Client: The target is the BON domain-containing protein from Thalassoglobus, possibly just one domain of it. The binder is a 94-residue minibinder. These are the sequences we start from.
Target sequence: MEFTNQVTAQKETAAMIAFGRLFDLERKINAKTSGRIKELQVESTGDSIIISGSTTTYYSKQLATQLTLDEFGELILENEIDVS
Starting binder sequence: SSERIEKALDRLEKALDKLAKKLGDKNLAIAYFYANLFNSKNIELLYKEAKEANMSPKELAEDVKQGYEEYSPEQQEEMLEKIEAAIDKLEEML

Computed backbone of the complex, before any changes:
Amino acid sequence: MEFTNQVTAQKETAAMIAFGRLFDLERKINAKTSGRIKELQVESTGDSIIISGSTTTYYSKQLATQLTLDEFGELILENEIDVS
Amino acid sequence: SSERIEKALDRLEKALDKLAKKLGDKNLAIAYFYANLFNSKNIELLYKEAKEANMSPKELAEDVKQGYEEYSPEQQEEMLEKIEAAIDKLEEML
């Protein structure tokens, strides 16, 4: 079972991200940013995580960035959150 | 408290001004602030995002203030502690 954590991370780098983890991350970002990122979506292209939405501060955008890196730190992050 | 956050933001702006001059790049100074704030290893990503935003140190401090004000009092206390710790680390780089 301990072997699984390393293998899962490597498989996600080489294959595809489990949908449940993407959904759980989206909910975590919403909770931690108190809903300040409108229309937040977390998606995967296999080797990349894409986060998108709109918010009013770079503070909230950077918090979302870090929460994503904490979960998927070995993947390429494409941050499409718009700050206006 | 209101006084504590205002003191922190003043420290932040001044530390960023000095670090930006030392590094020759305000966006790199801001990237280090975010790295310190969130204990991030991904300086290259943070630098890319700082360049996209292209804020002055003053604008960055205003953004942090606005972000802080949008969160609950409980979240604000934690945020303020992290902001102050990140500023301490910036000042150590000077």
What does the site look like?

Consultant: It is mostly helical. One stretch of the target runs from A31 to R36, another from T56 to L69, and strand residue N79 sits beside them. The surface is mixed: Y58, Y59, L63 and L69 offer greasy or aromatic patches, K32, R36 and K61 carry positive charge, and S34, T56, T57, S60, Q62 and T65 are polar.

In the starting design, binder helix 2 lays Y34, L37 and F38 over target Y59, Q62, L63 and Q66. Helix 3 brings L45 to target L69 and E49 to target Q62 and N79. Helix 4 and the loop after it face target R36 and T56 to S60. All structures and outcomes here are computed, not measured, so experiments could disagree.

Client: The first step pairs two substitutions, L46->M and M55->R. What do the old residues do?

Consultant: L46, in helix 3, only grazes target Q62. M55, in a loop, packs against target Y58. The pair ranks far worse, so the working design is unchanged. The model no longer settles on a definite binding arrangement. A likely factor is the charge of R55 where a greasy side chain met an aromatic ring, but the pair can't be separated.

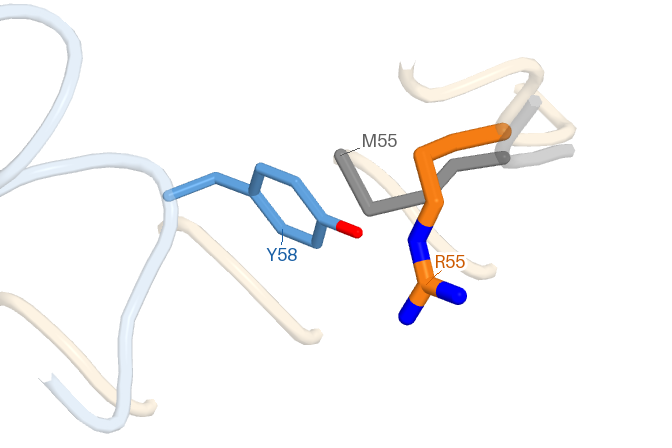
M55->R in close-up beside target Y58, with the old side chain gray, the new one orange and the target blue. In every panel, a dashed line is a polar contact in that particular model; the text follows the consensus of the predictions, so the two can differ.

Client: Next come E49->L and E70->L together. In helix 3, E49 hydrogen-bonds to target Q62 and N79 and packs on Q62. In helix 4, E70 packs on target R36, hydrogen-bonds to it through its own backbone, and also hydrogen-bonds to target T56.

Consultant: This step is predicted to be harmful, by a large margin, and is not kept. No reliable placement on the target remains. Both substitutions swap a charged side chain for one that can't hydrogen-bond, which may be the cost. Which one matters more stays open.

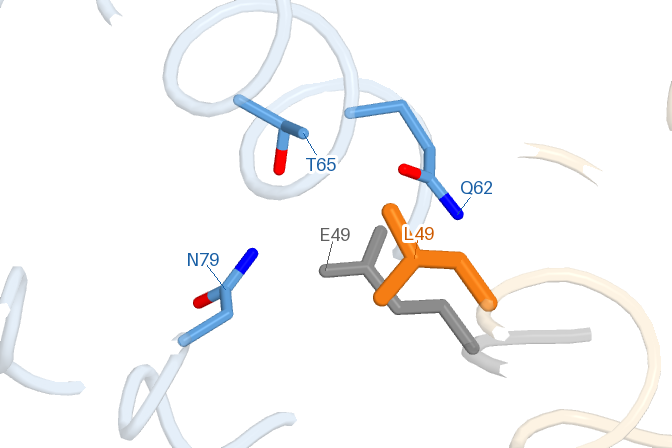
E49->L in close-up, with target Q62, T65 and N79.

Client: Then M55->R returns, this time with Y71->R. M55 still packs on target Y58, and Y71, in the loop after helix 4, packs on target T33 and hydrogen-bonds to target S60.

Consultant: The double substitution is computed to be strongly unfavorable, and we stay with the same working design. The predicted complex loses its defined interface. Two added positive charges near a site that already holds K32 and R36 could plausibly repel, though neither substitution is tested alone here.

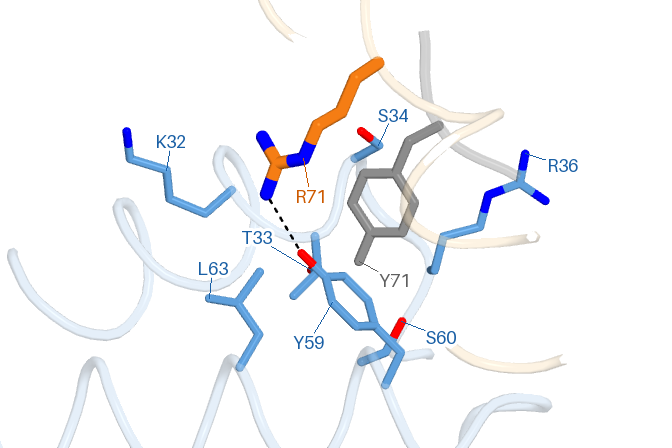
Y71->R in close-up, with target K32, T33, S34, R36, Y59, S60 and L63.

Client: What about E49->L with D63->Q? D63 is in helix 4, packing on target T57 and Y58, and its side chain hydrogen-bonds to the backbone of target Y58 and Y59.

Consultant: It underperforms in silico by a wide margin, so neither substitution is carried forward. Again the model finds no dependable pose. Q63 is still polar but is longer and has no charge, so it may not replace D63. With E49 changed too, that remains a suspicion.

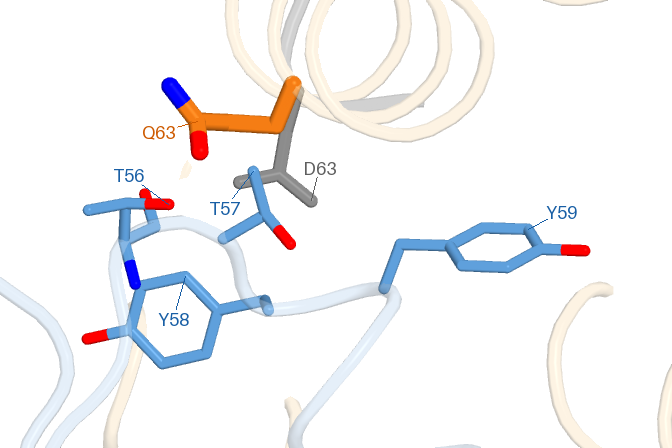
D63->Q laid onto the earlier design's pose, with target T56, T57, Y58 and Y59.

Client: Now a single substitution, F38->M. F38 sits in helix 2 and packs on target Q62, L63 and Q66.

Consultant: F38->M ranks worse, and F38 stays. The binding pose becomes uncertain. Methionine is greasy too, so the likely loss is the broad, flat aromatic ring.

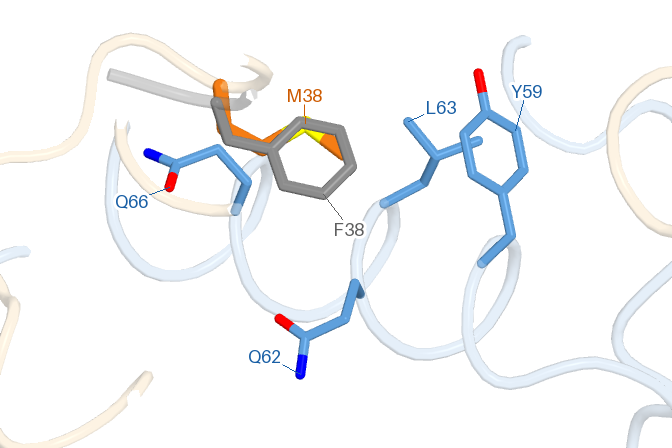
F38->M in close-up, with target Y59, Q62, L63 and Q66.

Client: The next step is M55->K plus I83->L. M55 is the loop residue on target Y58, and I83, in helix 5, has only a marginal contact with target Y59.

Consultant: That pair is predicted to weaken binding greatly, and the working design stands. No trustworthy interface is left to inspect. As with M55->R, a positive charge replaces a greasy contact on Y58, which may be the problem, but I83->L came along with it.

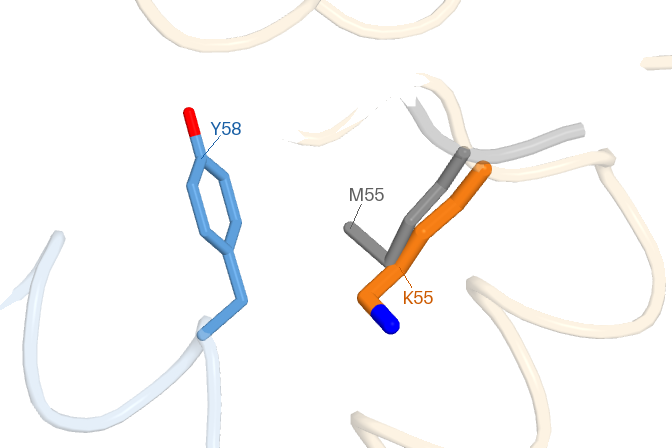
M55->K in close-up, with target Y58.

Client: Q75->E alone, then. Q75 is in helix 5 and hydrogen-bonds to target S34.

Consultant: It is computed to be unfavorable, so Q75 is retained. Yet E75 keeps the hydrogen bond to S34, and Y71 even gains one to the backbone of target T33. The contacts don't explain the drop.

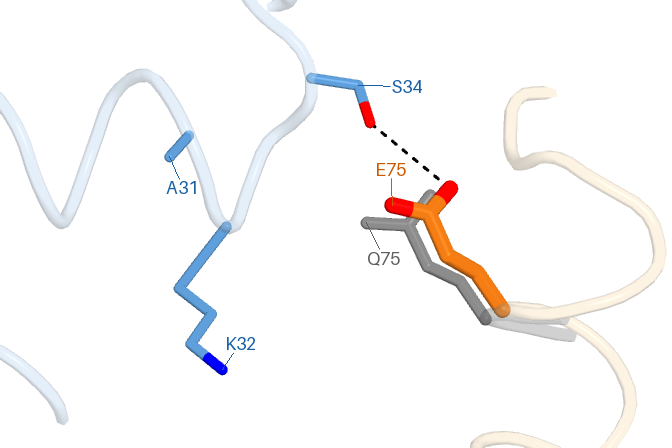
Q75->E in close-up, with target A31, K32 and S34.

Client: D63->W is next, by itself. It replaces the acid that packs on target T57 and Y58 and bonds to the backbone of Y58 and Y59.

Consultant: D63->W ranks far worse and is dropped. The model can't place the variant with confidence. Tryptophan is much bulkier and has no negative charge, so it probably can't stand in for D63's bonds to the target backbone.

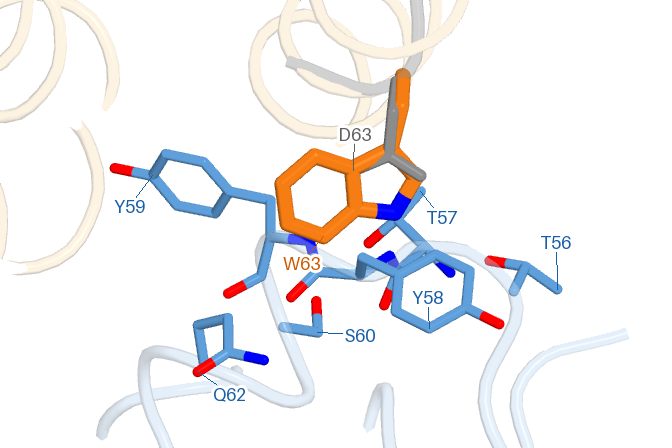
D63->W laid onto the earlier design's pose, with target T56, T57, Y58, Y59, S60 and Q62.

Client: Then L37->A with E70->K. L37, in helix 2, packs on target Y59. E70 packs on target R36 and hydrogen-bonds to R36 and T56.

Consultant: The combination is predicted to be very harmful, leaving the working design as it was. Its interface is no longer resolved. Alanine offers less greasy surface to Y59, and K70 puts a positive charge near positive R36. Either could contribute, and the step can't say which.

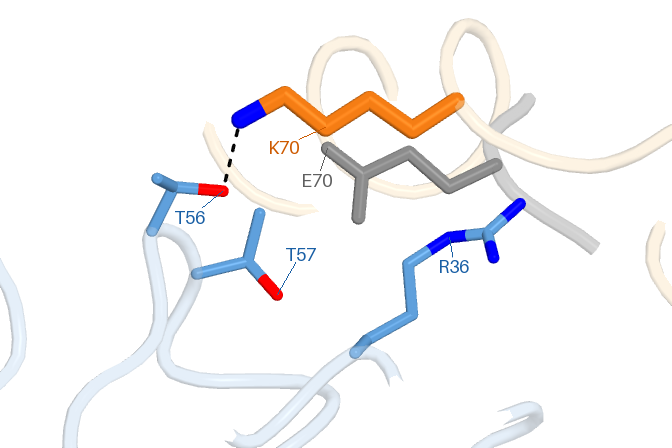
E70->K in close-up, with target R36, T56 and T57.

Client: Does D63->Y, again a lone substitution, fare differently from tryptophan at that spot?

Consultant: It doesn't: D63->Y underperforms in silico, again by a large margin, and D63 remains. The pose is lost here as well. Tyrosine has a polar hydroxyl, but it is large and uncharged, which fits the idea that this spot needs a small acid.

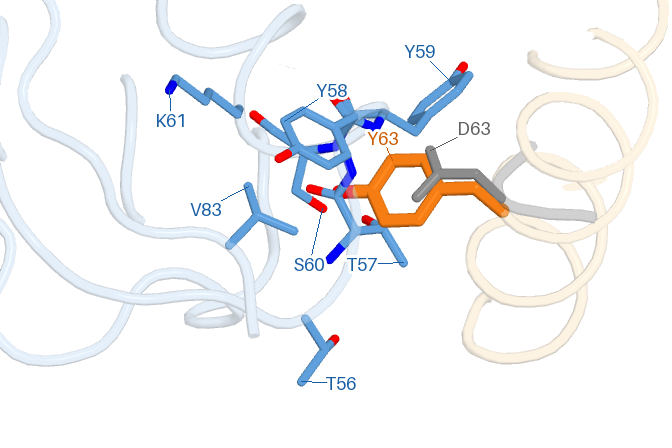
D63->Y laid onto the earlier design's pose, with target T56, T57, Y58, Y59, S60, K61 and V83.

Client: Q66->E changes another helix 4 residue, one that packs on target T57.

Consultant: Q66->E is predicted to weaken binding and isn't adopted. E66 has only a faint contact with T57. The two side chains are similar in size, so the new charge is the likelier culprit.

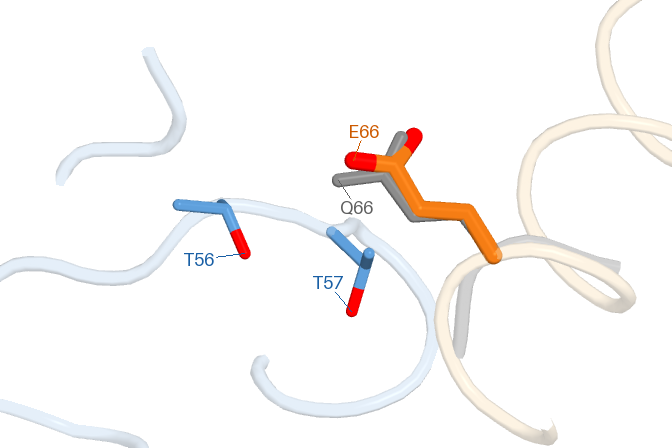
Q66->E in close-up, with target T56 and T57.

Client: The following step joins E49->Q and E62->D. E49 hydrogen-bonds to target Q62 and N79 and packs on Q62, while E62, in helix 4, has no steady contact with the target.

Consultant: The pair ranks better and becomes the working design. Q49 keeps those contacts and adds a hydrogen bond to target T65. An uncharged amide may suit this polar patch better than an acid. D62 still touches nothing steadily, but its share of the gain is untested.

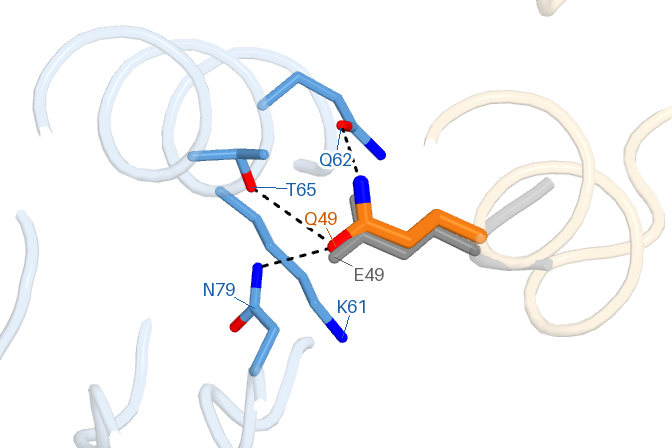
E49->Q in close-up, with target K61, Q62, T65 and N79.

Client: On that new background, D63->W is combined with Y71->Q. D63 has its usual contacts, and Y71 now packs on target T33 and R36 and hydrogen-bonds to S60.

Consultant: This is computed to be highly unfavorable, so the working design doesn't move. The model again gives no firm arrangement. D63->W already failed alone in the predictions, so it may account for much of this. What Y71->Q adds can't be read from the pair.

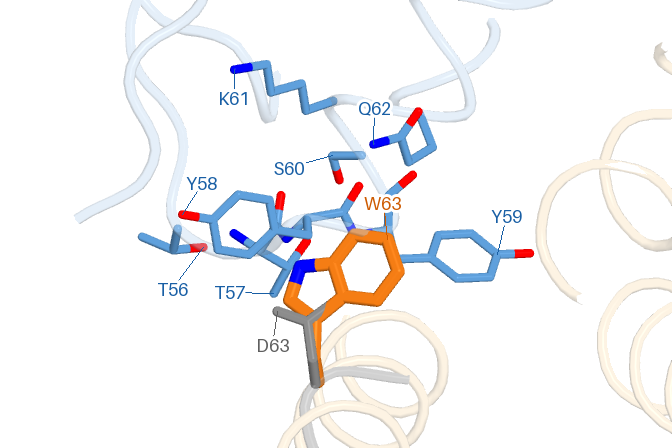
D63->W laid onto the earlier design's pose, with target T56, T57, Y58, Y59, S60, K61 and Q62.

Client: Q66->N keeps the amide but shortens the side chain. Q66 is still packing on target T57.

Consultant: It ranks worse, and Q66 is kept. N66 scarcely reaches T57, as its shorter length would suggest. Elsewhere, Q49 no longer packs on target Q62, nor Y71 on target R36.

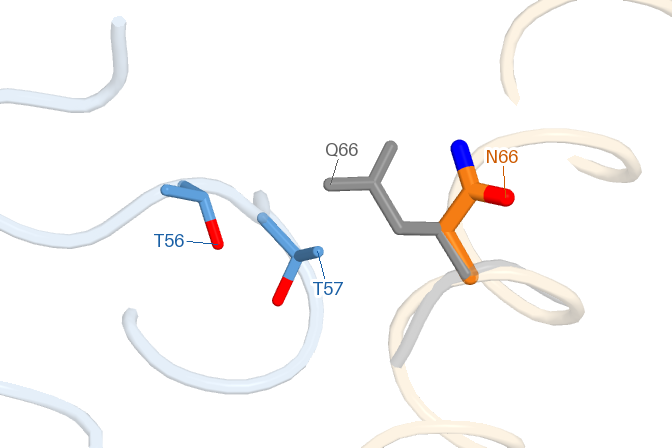
Q66->N in close-up, with target T56 and T57.

Client: G67->E puts a side chain where helix 4 has none. G67 has only slight contact with target T57 and Y59.

Consultant: G67->E is predicted to strengthen binding, and it joins the working design. E67 packs on target R36, T57 and Y59, forms a salt bridge with R36 and hydrogen-bonds to T57. Q66 gains a hydrogen bond to T56, and Y34 packs on Y59. There are losses: E70 gives up its hydrogen bonds to R36 and T56, and Y71 its packing on R36. The opposite charges of E67 and R36 probably outweigh them.

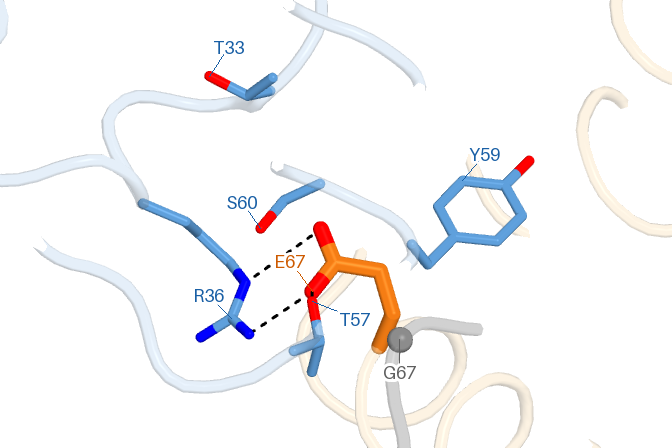
G67->E in close-up, with target T33, R36, T57, Y59 and S60.

Client: Next is Q49->F with I87->V. Q49 packs on target Q62 and hydrogen-bonds to T65 and N79. I87, in helix 5, has no steady target contact.

Consultant: The two together outperform the working design in silico and replace it. F49 gives up the hydrogen bonds but packs on Q62, T65 and N79, so a broad ring may cover this patch well. E52 gains a salt bridge with target K61, while Y34 loses its packing on Y59. V87 still makes no steady contact, though its effect isn't isolated.

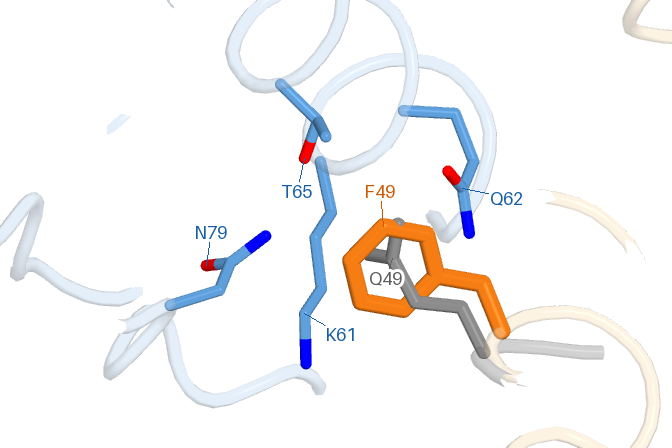
Q49->F in close-up, with target K61, Q62, T65 and N79.

Client: F49->E with D63->Q would undo that ring and change the helix 4 acid. F49 packs on Q62, T65 and N79, and D63 still bonds to the backbone of Y58 and Y59.

Consultant: The pair is predicted to be harmful, and severely so. Both old residues stay. The interface can't be placed reliably. The starting design had E49 and still gave a clear pose, so D63->Q draws more suspicion, but this is not proof.

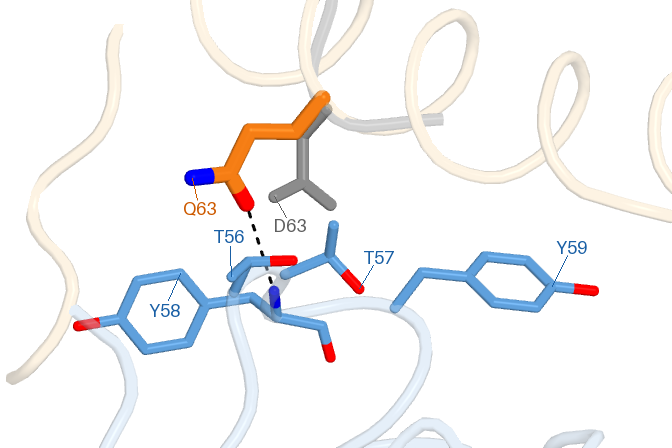
D63->Q in close-up, with target T56, T57, Y58 and Y59.

Client: Y71->F removes only a hydroxyl. Y71 now packs on target T33 and S34.

Consultant: Even so, it ranks far worse, and Y71 is retained. F71 packs on R36 instead, E70 gains a salt bridge with R36, and E67 loses its packing there. The lost polar group is the obvious suspect, but these contacts don't account for so large a drop.

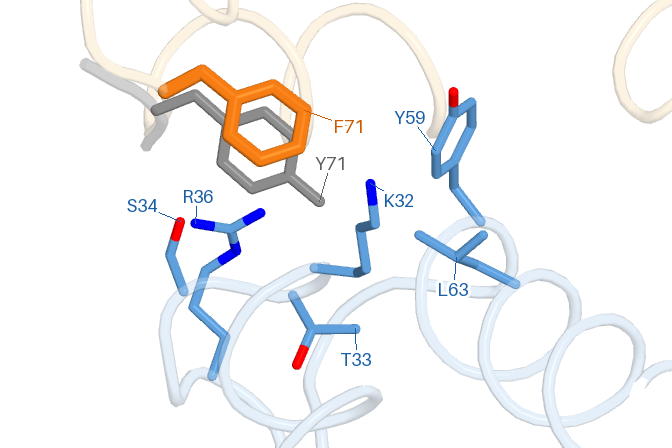
Y71->F in close-up, with target K32, T33, S34, R36, Y59 and L63.

Client: And Y34->F with E67->R? Y34 packs on target Q62, while E67 packs on R36, T57 and Y59, with a salt bridge to R36 and a hydrogen bond to T57.

Consultant: This step is computed to be very unfavorable and is rejected. No well-defined pose survives. R67 would set positive charge against R36 where there was attraction, a plausible cause, though Y34->F is mixed in.

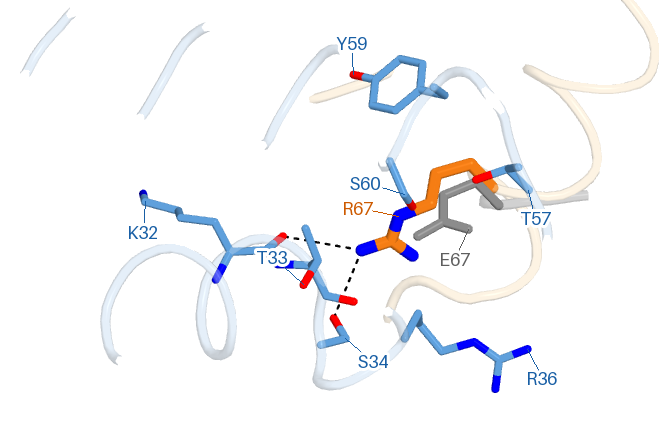
E67->R in close-up, with target K32, T33, S34, R36, T57, Y59 and S60.

Client: So which design is the overall best?

Consultant: The one carrying E49->F, E62->D, G67->E and I87->V. It ranks far better than the start, with a confident predicted interface.
Final binder sequence: SSERIEKALDRLEKALDKLAKKLGDKNLAIAYFYANLFNSKNIELLYKFAKEANMSPKELADDVKQEYEEYSPEQQEEMLEKIEAAVDKLEEML

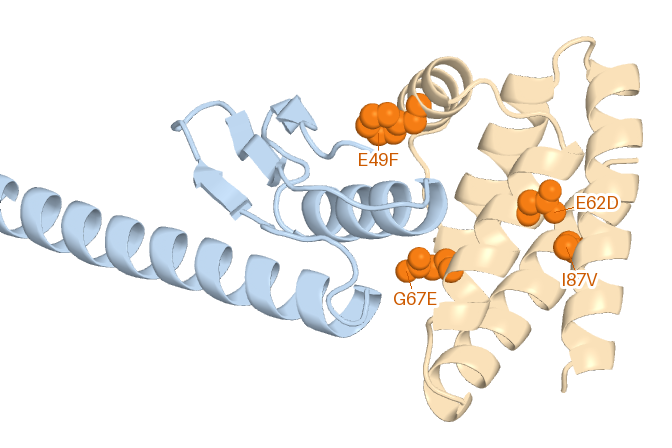
The whole final complex, with the target pale blue, the binder pale orange and the side chains that differ from the start as orange spheres.

Client: What, then, does this target want from a binder?

Consultant: The predictions favor a small acid at position 63, bonding to the backbone of target Y58 and Y59. Tryptophan and tyrosine each fail there alone, and glutamine appears only in failing pairs. They also favor an acid at 67 to meet target R36. Arginine there, tested only alongside Y34->F, does badly.

Position 66 favors glutamine, with both its length and its neutral amide. Position 71 favors tyrosine, since even phenylalanine costs a lot. Position 75 favors glutamine over glutamate, for reasons the contacts don't show.

For greasy contacts, keep the aromatic ring at 38 over target Q62, L63 and Q66. Position 49 does well with glutamine and better with phenylalanine, although each arrived with a second substitution. Leucine there appears only in failing pairs, so it isn't ruled out. M55 on Y58 and L37 on Y59 look worth keeping, but their replacements were never tested alone.

Above all, be wary of adding positive charge facing R36 or replacing the greasy contact on Y58 with lysine or arginine. Every step that does so is predicted to do far worse, though always with another substitution present.